# Editing a minibinder against Stage 0 sporulation protein A homolog

Target, Stage 0 sporulation protein A homolog: MALIYIVEDDESIREIETIALKNSGHMVGAFGSSKEFFKKLDEILPDLVLLDVMLPDESGYDIIKKLRLNSATKRLPVIMVTAKSTELDMIKGLEDGADDYIKKPFSVMELITRVKALLRRTETDEAGVLDVGEIELNHERHAVTVSGKQVELTFKEYELLRYLMANKNIVLSRDSIVLKVWGTEFEGESRTVDMHIKTLRQKLGDAGSRIRTVRNVGYVIE

Starting binder: MNEEIYELLKGLSIEELRELAMNFRRSAERRKASNGPYDPDVEMFEEFIEVLEPLIREKEREQ

Computed backbone of the complex, before any changes:
Amino acid sequence: MALIYIVEDDESIREIETIALKNSGHMVGAFGSSKEFFKKLDEILPDLVLLDVMLPDESGYDIIKKLRLNSATKRLPVIMVTAKSTELDMIKGLEDGADDYIKKPFSVMELITRVKALLRRTETDEAGVLDVGEIELNHERHAVTVSGKQVELTFKEYELLRYLMANKNIVLSRDSIVLKVWGTEFEGESRTVDMHIKTLRQKLGDAGSRIRTVRNVGYVIE
Amino acid sequence: MNEEIYELLKGLSIEELRELAMNFRRSAERRKASNGPYDPDVEMFEEFIEVLEPLIREKEREQ
């Protein structure tokens, strides 16, 4: 499950892209303009952007340039959607920074397949051993140890810990945690995160103090 | 019929399907007026309409 942003001015194409990606198990934010996209981007970063070249307020090429100049978004996976095959060579020659492209007209299967392949590639780069002090998480083994002793976590406690450790020293808001660990279909109470933090801290023993509460904001692991 | 499109759409309500079909017809006409009948978006909209229309008729028969 990933958060995917779609930037597409045609409401019908935007709806089809949204339906296709949600049906594949992804969360989707969809925007009709560059302005709406950047406004939301400042609040929550996605895992991938599907970006139309032709937008009413700004070229998709200009958007990629902005993304690559900003340290927070310069590695963000981007798939371009374009009607022109000959422009593909120009895009690559201009060092546009796109990771893949889709030519219009496109099939739903092509869209889904290219998104899946790009997300798999970036996930592999993040797969591995995470550590924060005495806490070690090996994602390939789905194993968590504290000072070498294995700790048994529920699925949600594991995913919560992994998200915190992957972002060590970064304060994560409750909203970002809910979205990343529980997804957009979560309709539970807001304090579900706080309850899982509590049980996670307890299971980590003395190492649980590495998970710090930032009052009125969220949590950080240090 | 494009089976991938059918599988995505078959779970929608008849009202949702009718709205999509209307929106796609409107988008196709808009694009033809601006860019001509061979615009790639027009081709894509028409492909979806070809799936939507039979699906709507199928759901109407089930009522």

All structures and binding effects described here were computed, not measured.

## Mutant 1

With Leu8→Val, Asn23→Glu and Arg30→Lys introduced into the binder, its predicted affinity fell. In the starting design, Leu8 lay against target Ile19, Ala20, Asn23 and Val108, the binder's own Asn23 grazed target Ser12, and Arg30 formed a salt bridge with target Glu11. The mutant could not be placed reliably, and no single edit could be blamed. The starting design remained the parent, the basis for further edits.

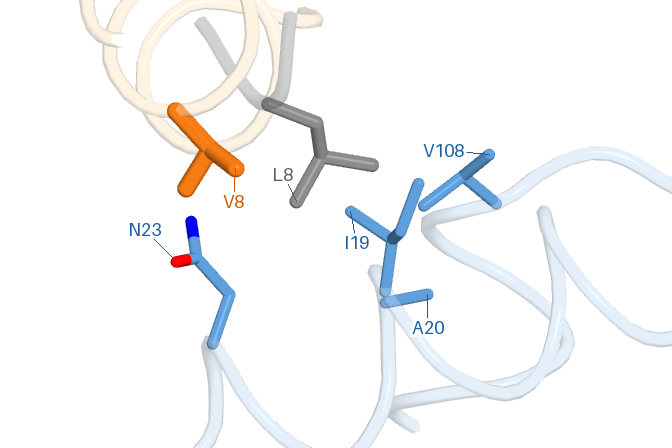
Leu8→Val overlaid on the parent's pose, with the old side chain gray, the new one orange, and target Ile19, Ala20, Asn23 and Val108 blue. Only one of the repeated predictions is pictured each time, with dashes for its possible hydrogen bonds; the text follows the consensus of the predictions, so the two can differ.

## Mutant 2

The Asp41→Met mutant's predicted engagement with the target intensified greatly. Asp41, on helix 3, had touched target Ile13 and paired with the charge of Lys104. Methionine gave up that salt bridge but rested against both residues and target Pro105. Binder Pro40 also reached Pro105, while Met44 shifted from target Ile13 to Ile16. A flexible, nonpolar side chain probably suited this patch, where even lysine offers a hydrocarbon stem. This mutant became the parent.

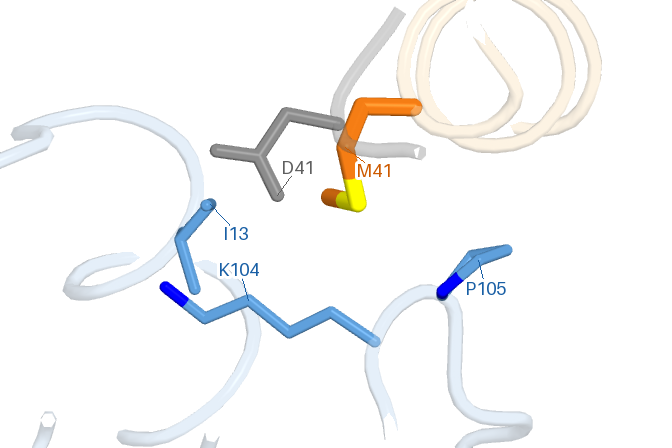
Asp41→Met beside target Ile13, Lys104 and Pro105.

## Mutant 3

Leu8→Val alone appeared detrimental to predicted binding. From helix 1, the parent's leucine reached target Ala20, Asn23 and Val108, whereas valine met Ile19 and Ala20. The shorter side chain apparently could not span the gap to Val108, so leucine stayed.

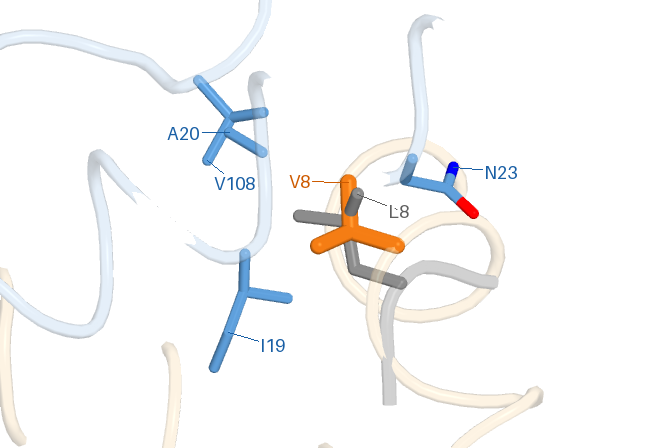
Leu8→Val beside target Ile19, Ala20, Asn23 and Val108.

## Mutant 4

Asn23→Met, Ser27→Ala and Lys32→Arg, all on helix 2, made for a far worse predicted binder. Binder Asn23 had shared a backbone hydrogen bond with target Ser12, Ser27 had also bonded to that serine, and Lys32 had no lasting partner. No dependable complex emerged. Losing the Ser27 hydroxyl was a plausible cause, although that edit was not isolated.

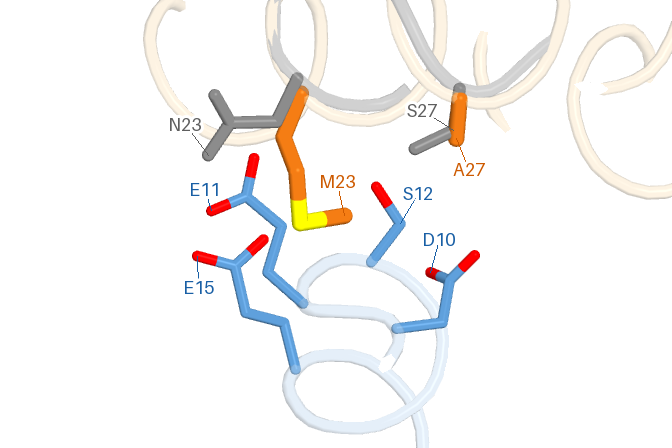
Asn23→Met and Ser27→Ala overlaid on the parent's pose, near target Asp10, Glu11, Ser12 and Glu15.

## Mutant 5

With Leu8→Phe, Asn23→Asp and Met44→Val introduced, the binder's computed affinity fell sharply, and its position became uncertain. Phenylalanine may have crowded the space by target Ala20 and Val108, while aspartate added a charge near Ser12. Valine probably lacked methionine's reach toward target Ile16, Pro105 and Phe106. These effects could not be separated.

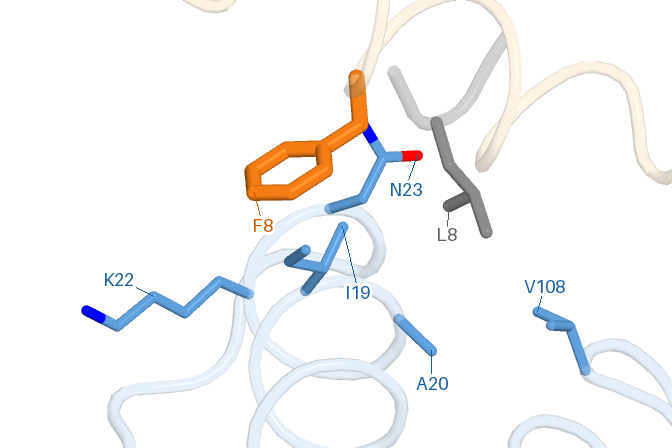
Leu8→Phe overlaid on the parent's pose, near target Ile19, Ala20, Lys22, Asn23 and Val108.

## Mutant 6

The Phe24→Glu mutant's modelled engagement faded drastically. The aromatic ring on helix 2 had covered target Ser12 and Ile16, and without it no convincing arrangement was found. Burying a carboxylate against isoleucine strips away its water without supplying a partner, which likely explained the loss.

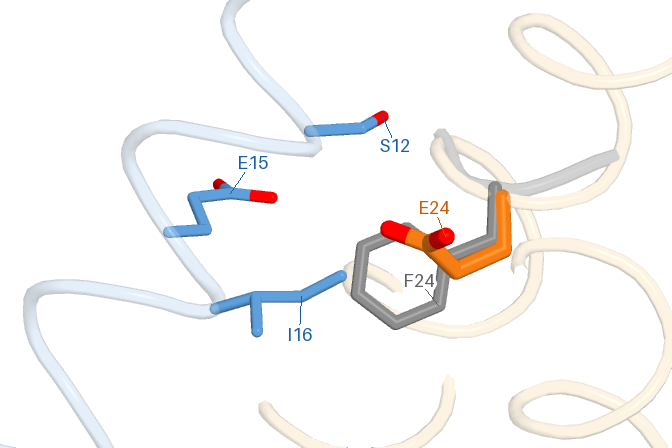
Phe24→Glu overlaid on the parent's pose, near target Ser12, Glu15 and Ile16.

## Mutant 7

Together, Leu8→Phe, Leu20→Pro and Arg30→Met appeared highly detrimental to predicted binding. Leu8 had fitted beside target Ala20, Asn23 and Val108, and Leu20 beside Glu15 and Ile19, while Arg30 had no stable contact in this parent. The mutant's contacts were unresolved. Proline, lacking a backbone amide hydrogen, may have disrupted helix 2, though the other edits could have contributed.

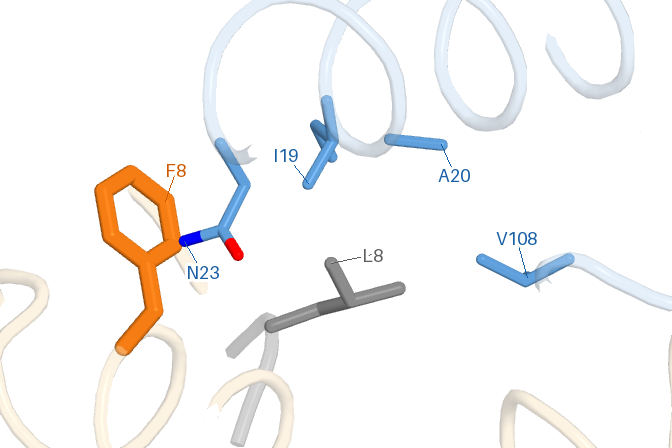
Leu8→Phe overlaid on the parent's pose, near target Ile19, Ala20, Asn23 and Val108.

## Mutant 8

Leu20→Gln made for a much worse binder in the calculations. Leucine had leaned on target Glu15 and Ile19, but the glutamine mutant had no well-defined placement. A polar amide was presumably a poor substitute, either against Ile19 or within the binder's own fold.

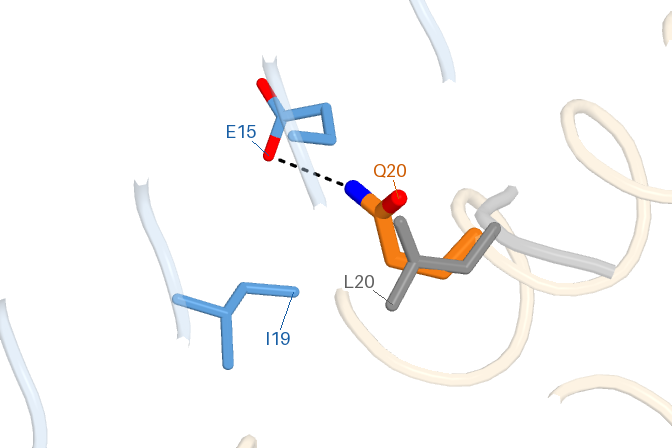
Leu20→Gln beside target Glu15 and Ile19.

## Mutant 9

With Ser27→Lys introduced, predicted affinity dropped steeply. Serine had hydrogen-bonded to target Ser12, and no trustworthy complex was obtained with lysine. Despite the acidic target residues nearby, the site may have needed a short hydroxyl group more than a long, positive side chain.

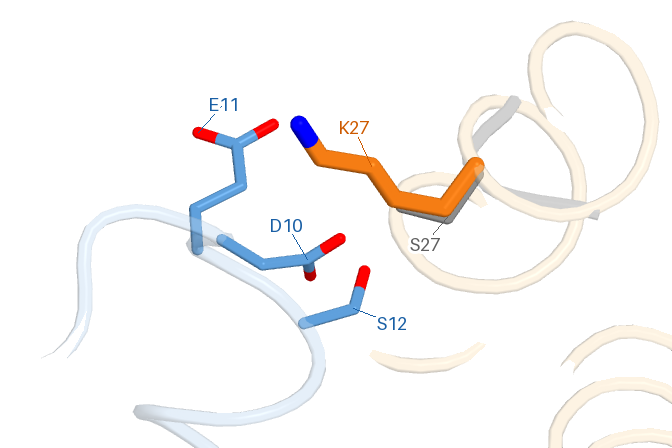
Ser27→Lys overlaid on the parent's pose, near target Asp10, Glu11 and Ser12.

## Mutant 10

The Glu4→Asp mutant's computed engagement with the target intensified. This helix 1 edit shortened the side chain while keeping its charge. Both versions touched target Met109, so the contacts did not explain the gain. Asp4 joined Met41 in the new parent.

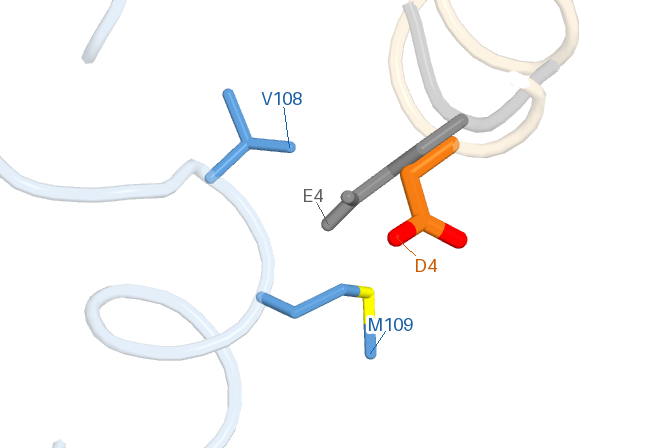
Glu4→Asp beside target Val108 and Met109.

## Mutant 11

The combination of Asp4→Asn, Phe24→Arg and Phe48→Ala appeared severely detrimental to modelled binding. Asp4 had adjoined target Met109, while the two rings had met target Ile16, with Phe24 also reaching Ser12 and Phe48 reaching Val108. The mutant's geometry was uncertain. Removing so much nonpolar surface probably mattered, but each edit's share was unknown.

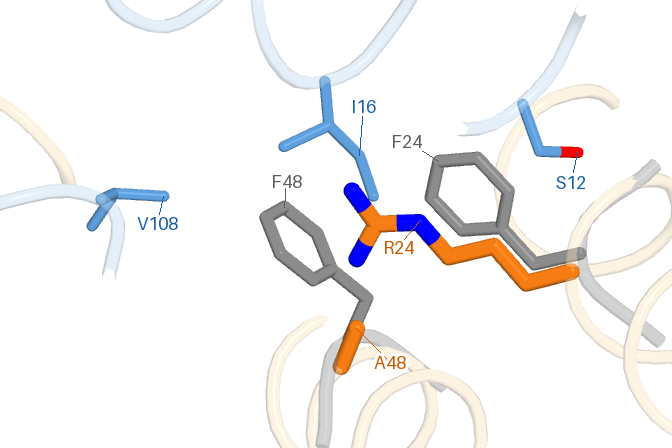
Phe24→Arg and Phe48→Ala overlaid on the parent's pose, near target Ser12, Ile16 and Val108.

## Mutant 12

Phe24→Glu, now in the parent carrying Asp4, again made for a far worse predicted binder. No clear interface replaced the ring's contacts with target Ser12 and Ile16. The gain on helix 1 evidently could not offset exchanging this ring for a charge.

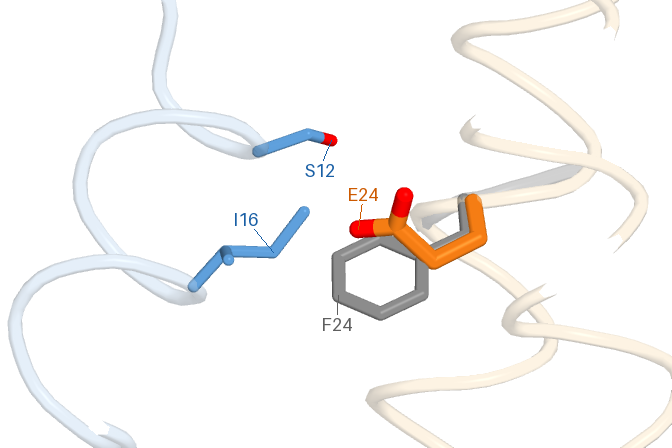
Phe24→Glu overlaid on the parent's pose, near target Ser12 and Ile16.

## Mutant 13

With Leu8→Asn, Ser27→Glu and Met41→Val introduced, computed affinity fell heavily, and the binder sat differently. Position 8 moved from target Ala20, Asn23 and Val108 to Thr113. Position 27 left target Ser12 for Ile19 and Asn23, and position 41 left target Ile13, Lys104 and Pro105 for Ile16. Altering contact residues on all three helices probably undermined the original fit.

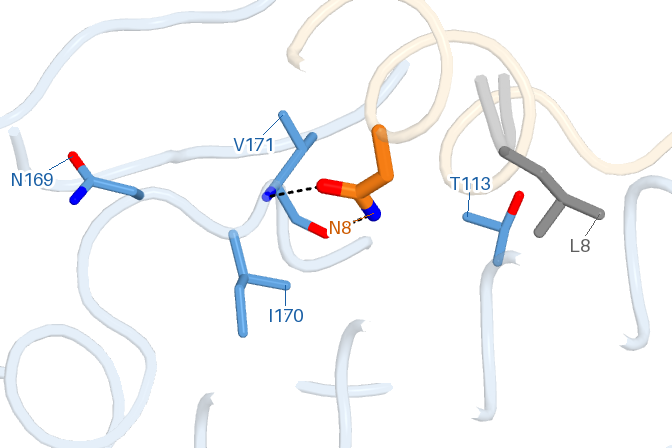
Leu8→Asn with the parent overlaid on the mutant's pose, near target Thr113, Asn169, Ile170 and Val171.

## Mutant 14

In the mutant carrying Leu8→Val, Phe24→Gln and Phe48→His, predicted engagement faded greatly. The original residues had together covered a largely nonpolar surface including target Ile16, Ala20 and Val108. Their smaller or more polar replacements yielded no reliable structure. Leu8→Val had been unfavorable alone, and losing both phenylalanines plausibly deepened the damage.

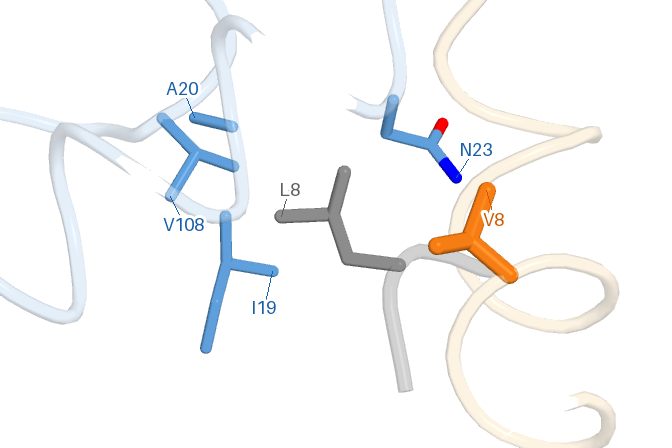
Leu8→Val overlaid on the parent's pose, near target Ile19, Ala20, Asn23 and Val108.

## Mutant 15

Together, Gly11→Asn, Arg31→Tyr and Leu52→Ala appeared beneficial to predicted binding. On helix 2, Tyr31 hydrogen-bonded to target Asp10, and neighboring Arg30 took over the salt bridge that Arg31 had made there. Binder Leu8 regained target Ile19, while Leu20 lost touch with Glu15 and Ile19. Positions 11, in a loop, and 52, on helix 3, had no persistent target contact before or after. The richer bonding around Asp10 may have helped, but no edit was tested alone. All three passed into the parent.

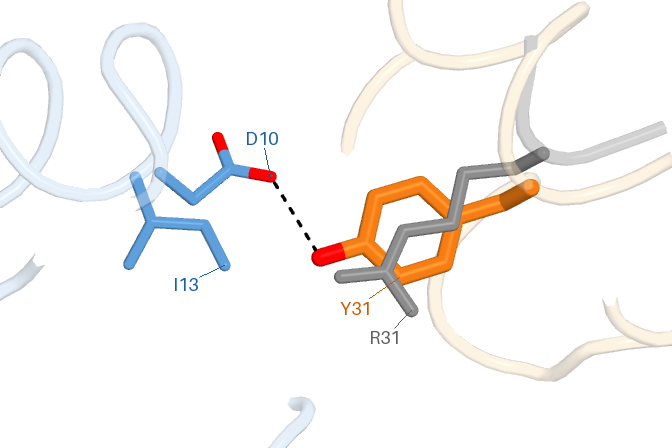
Arg31→Tyr beside target Asp10 and Ile13.

## Mutant 16

In this updated parent, Phe24→Glu made for a far worse modelled binder and was discarded. The binder adopted another orientation, with position 24 leaving target Ser12 and Ile16. Glutamate instead hydrogen-bonded to target Ser107 and the backbone of Val108 and Met109. These new bonds apparently could not replace the original nonpolar fit.

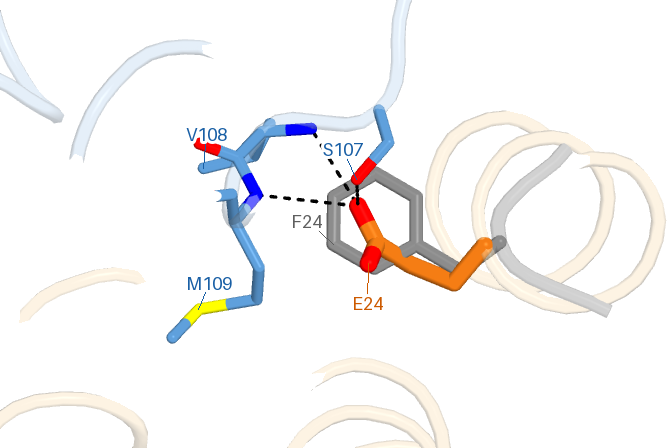
Phe24→Glu with the parent overlaid on the mutant's pose, near target Ser107, Val108 and Met109.

## The final design and what the target favored

Mutant 15 was the best design, with far better predicted binding than the start. It carried Glu4→Asp, Gly11→Asn, Arg31→Tyr, Asp41→Met and Leu52→Ala.

Final binder: MNEDIYELLKNLSIEELRELAMNFRRSAERYKASNGPYDPMVEMFEEFIEVAEPLIREKEREQ

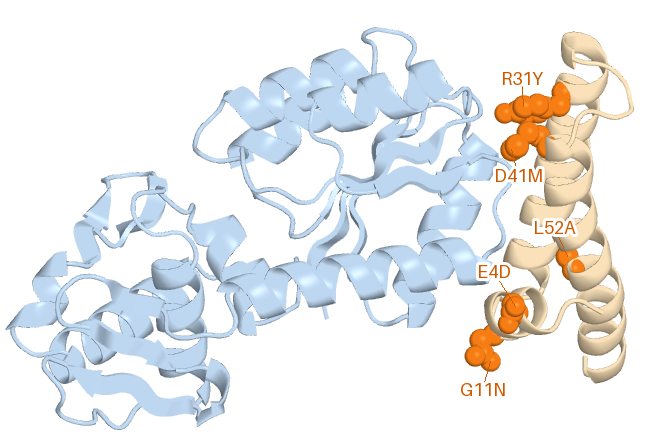
The final complex, with the target pale blue, the binder pale orange and side chains differing from the start as orange spheres.

The predictions favored broad nonpolar coverage of the target. Methionine at binder position 41, against target Ile13, Lys104 and Pro105, gave the largest gain. Leucine at 8 reached from target Ile19 to Val108, and phenylalanine at 24 covered Ser12 and Ile16. Binder Pro40, Met44, Phe45 and Phe48 completed this surface, although none was edited alone.

Among polar residues, the predictions favored a small hydroxyl at binder position 27 for target Ser12, and aspartate over glutamate at 4. The best design also offered Arg30 and Tyr31 to target Asp10, an arrangement supported only by a combined mutant.

The edits to avoid, according to the predictions, were shortening Leu8 to valine, making Leu20 a polar glutamine, enlarging Ser27 to lysine and, in every parent where it was tried, replacing Phe24 with glutamate.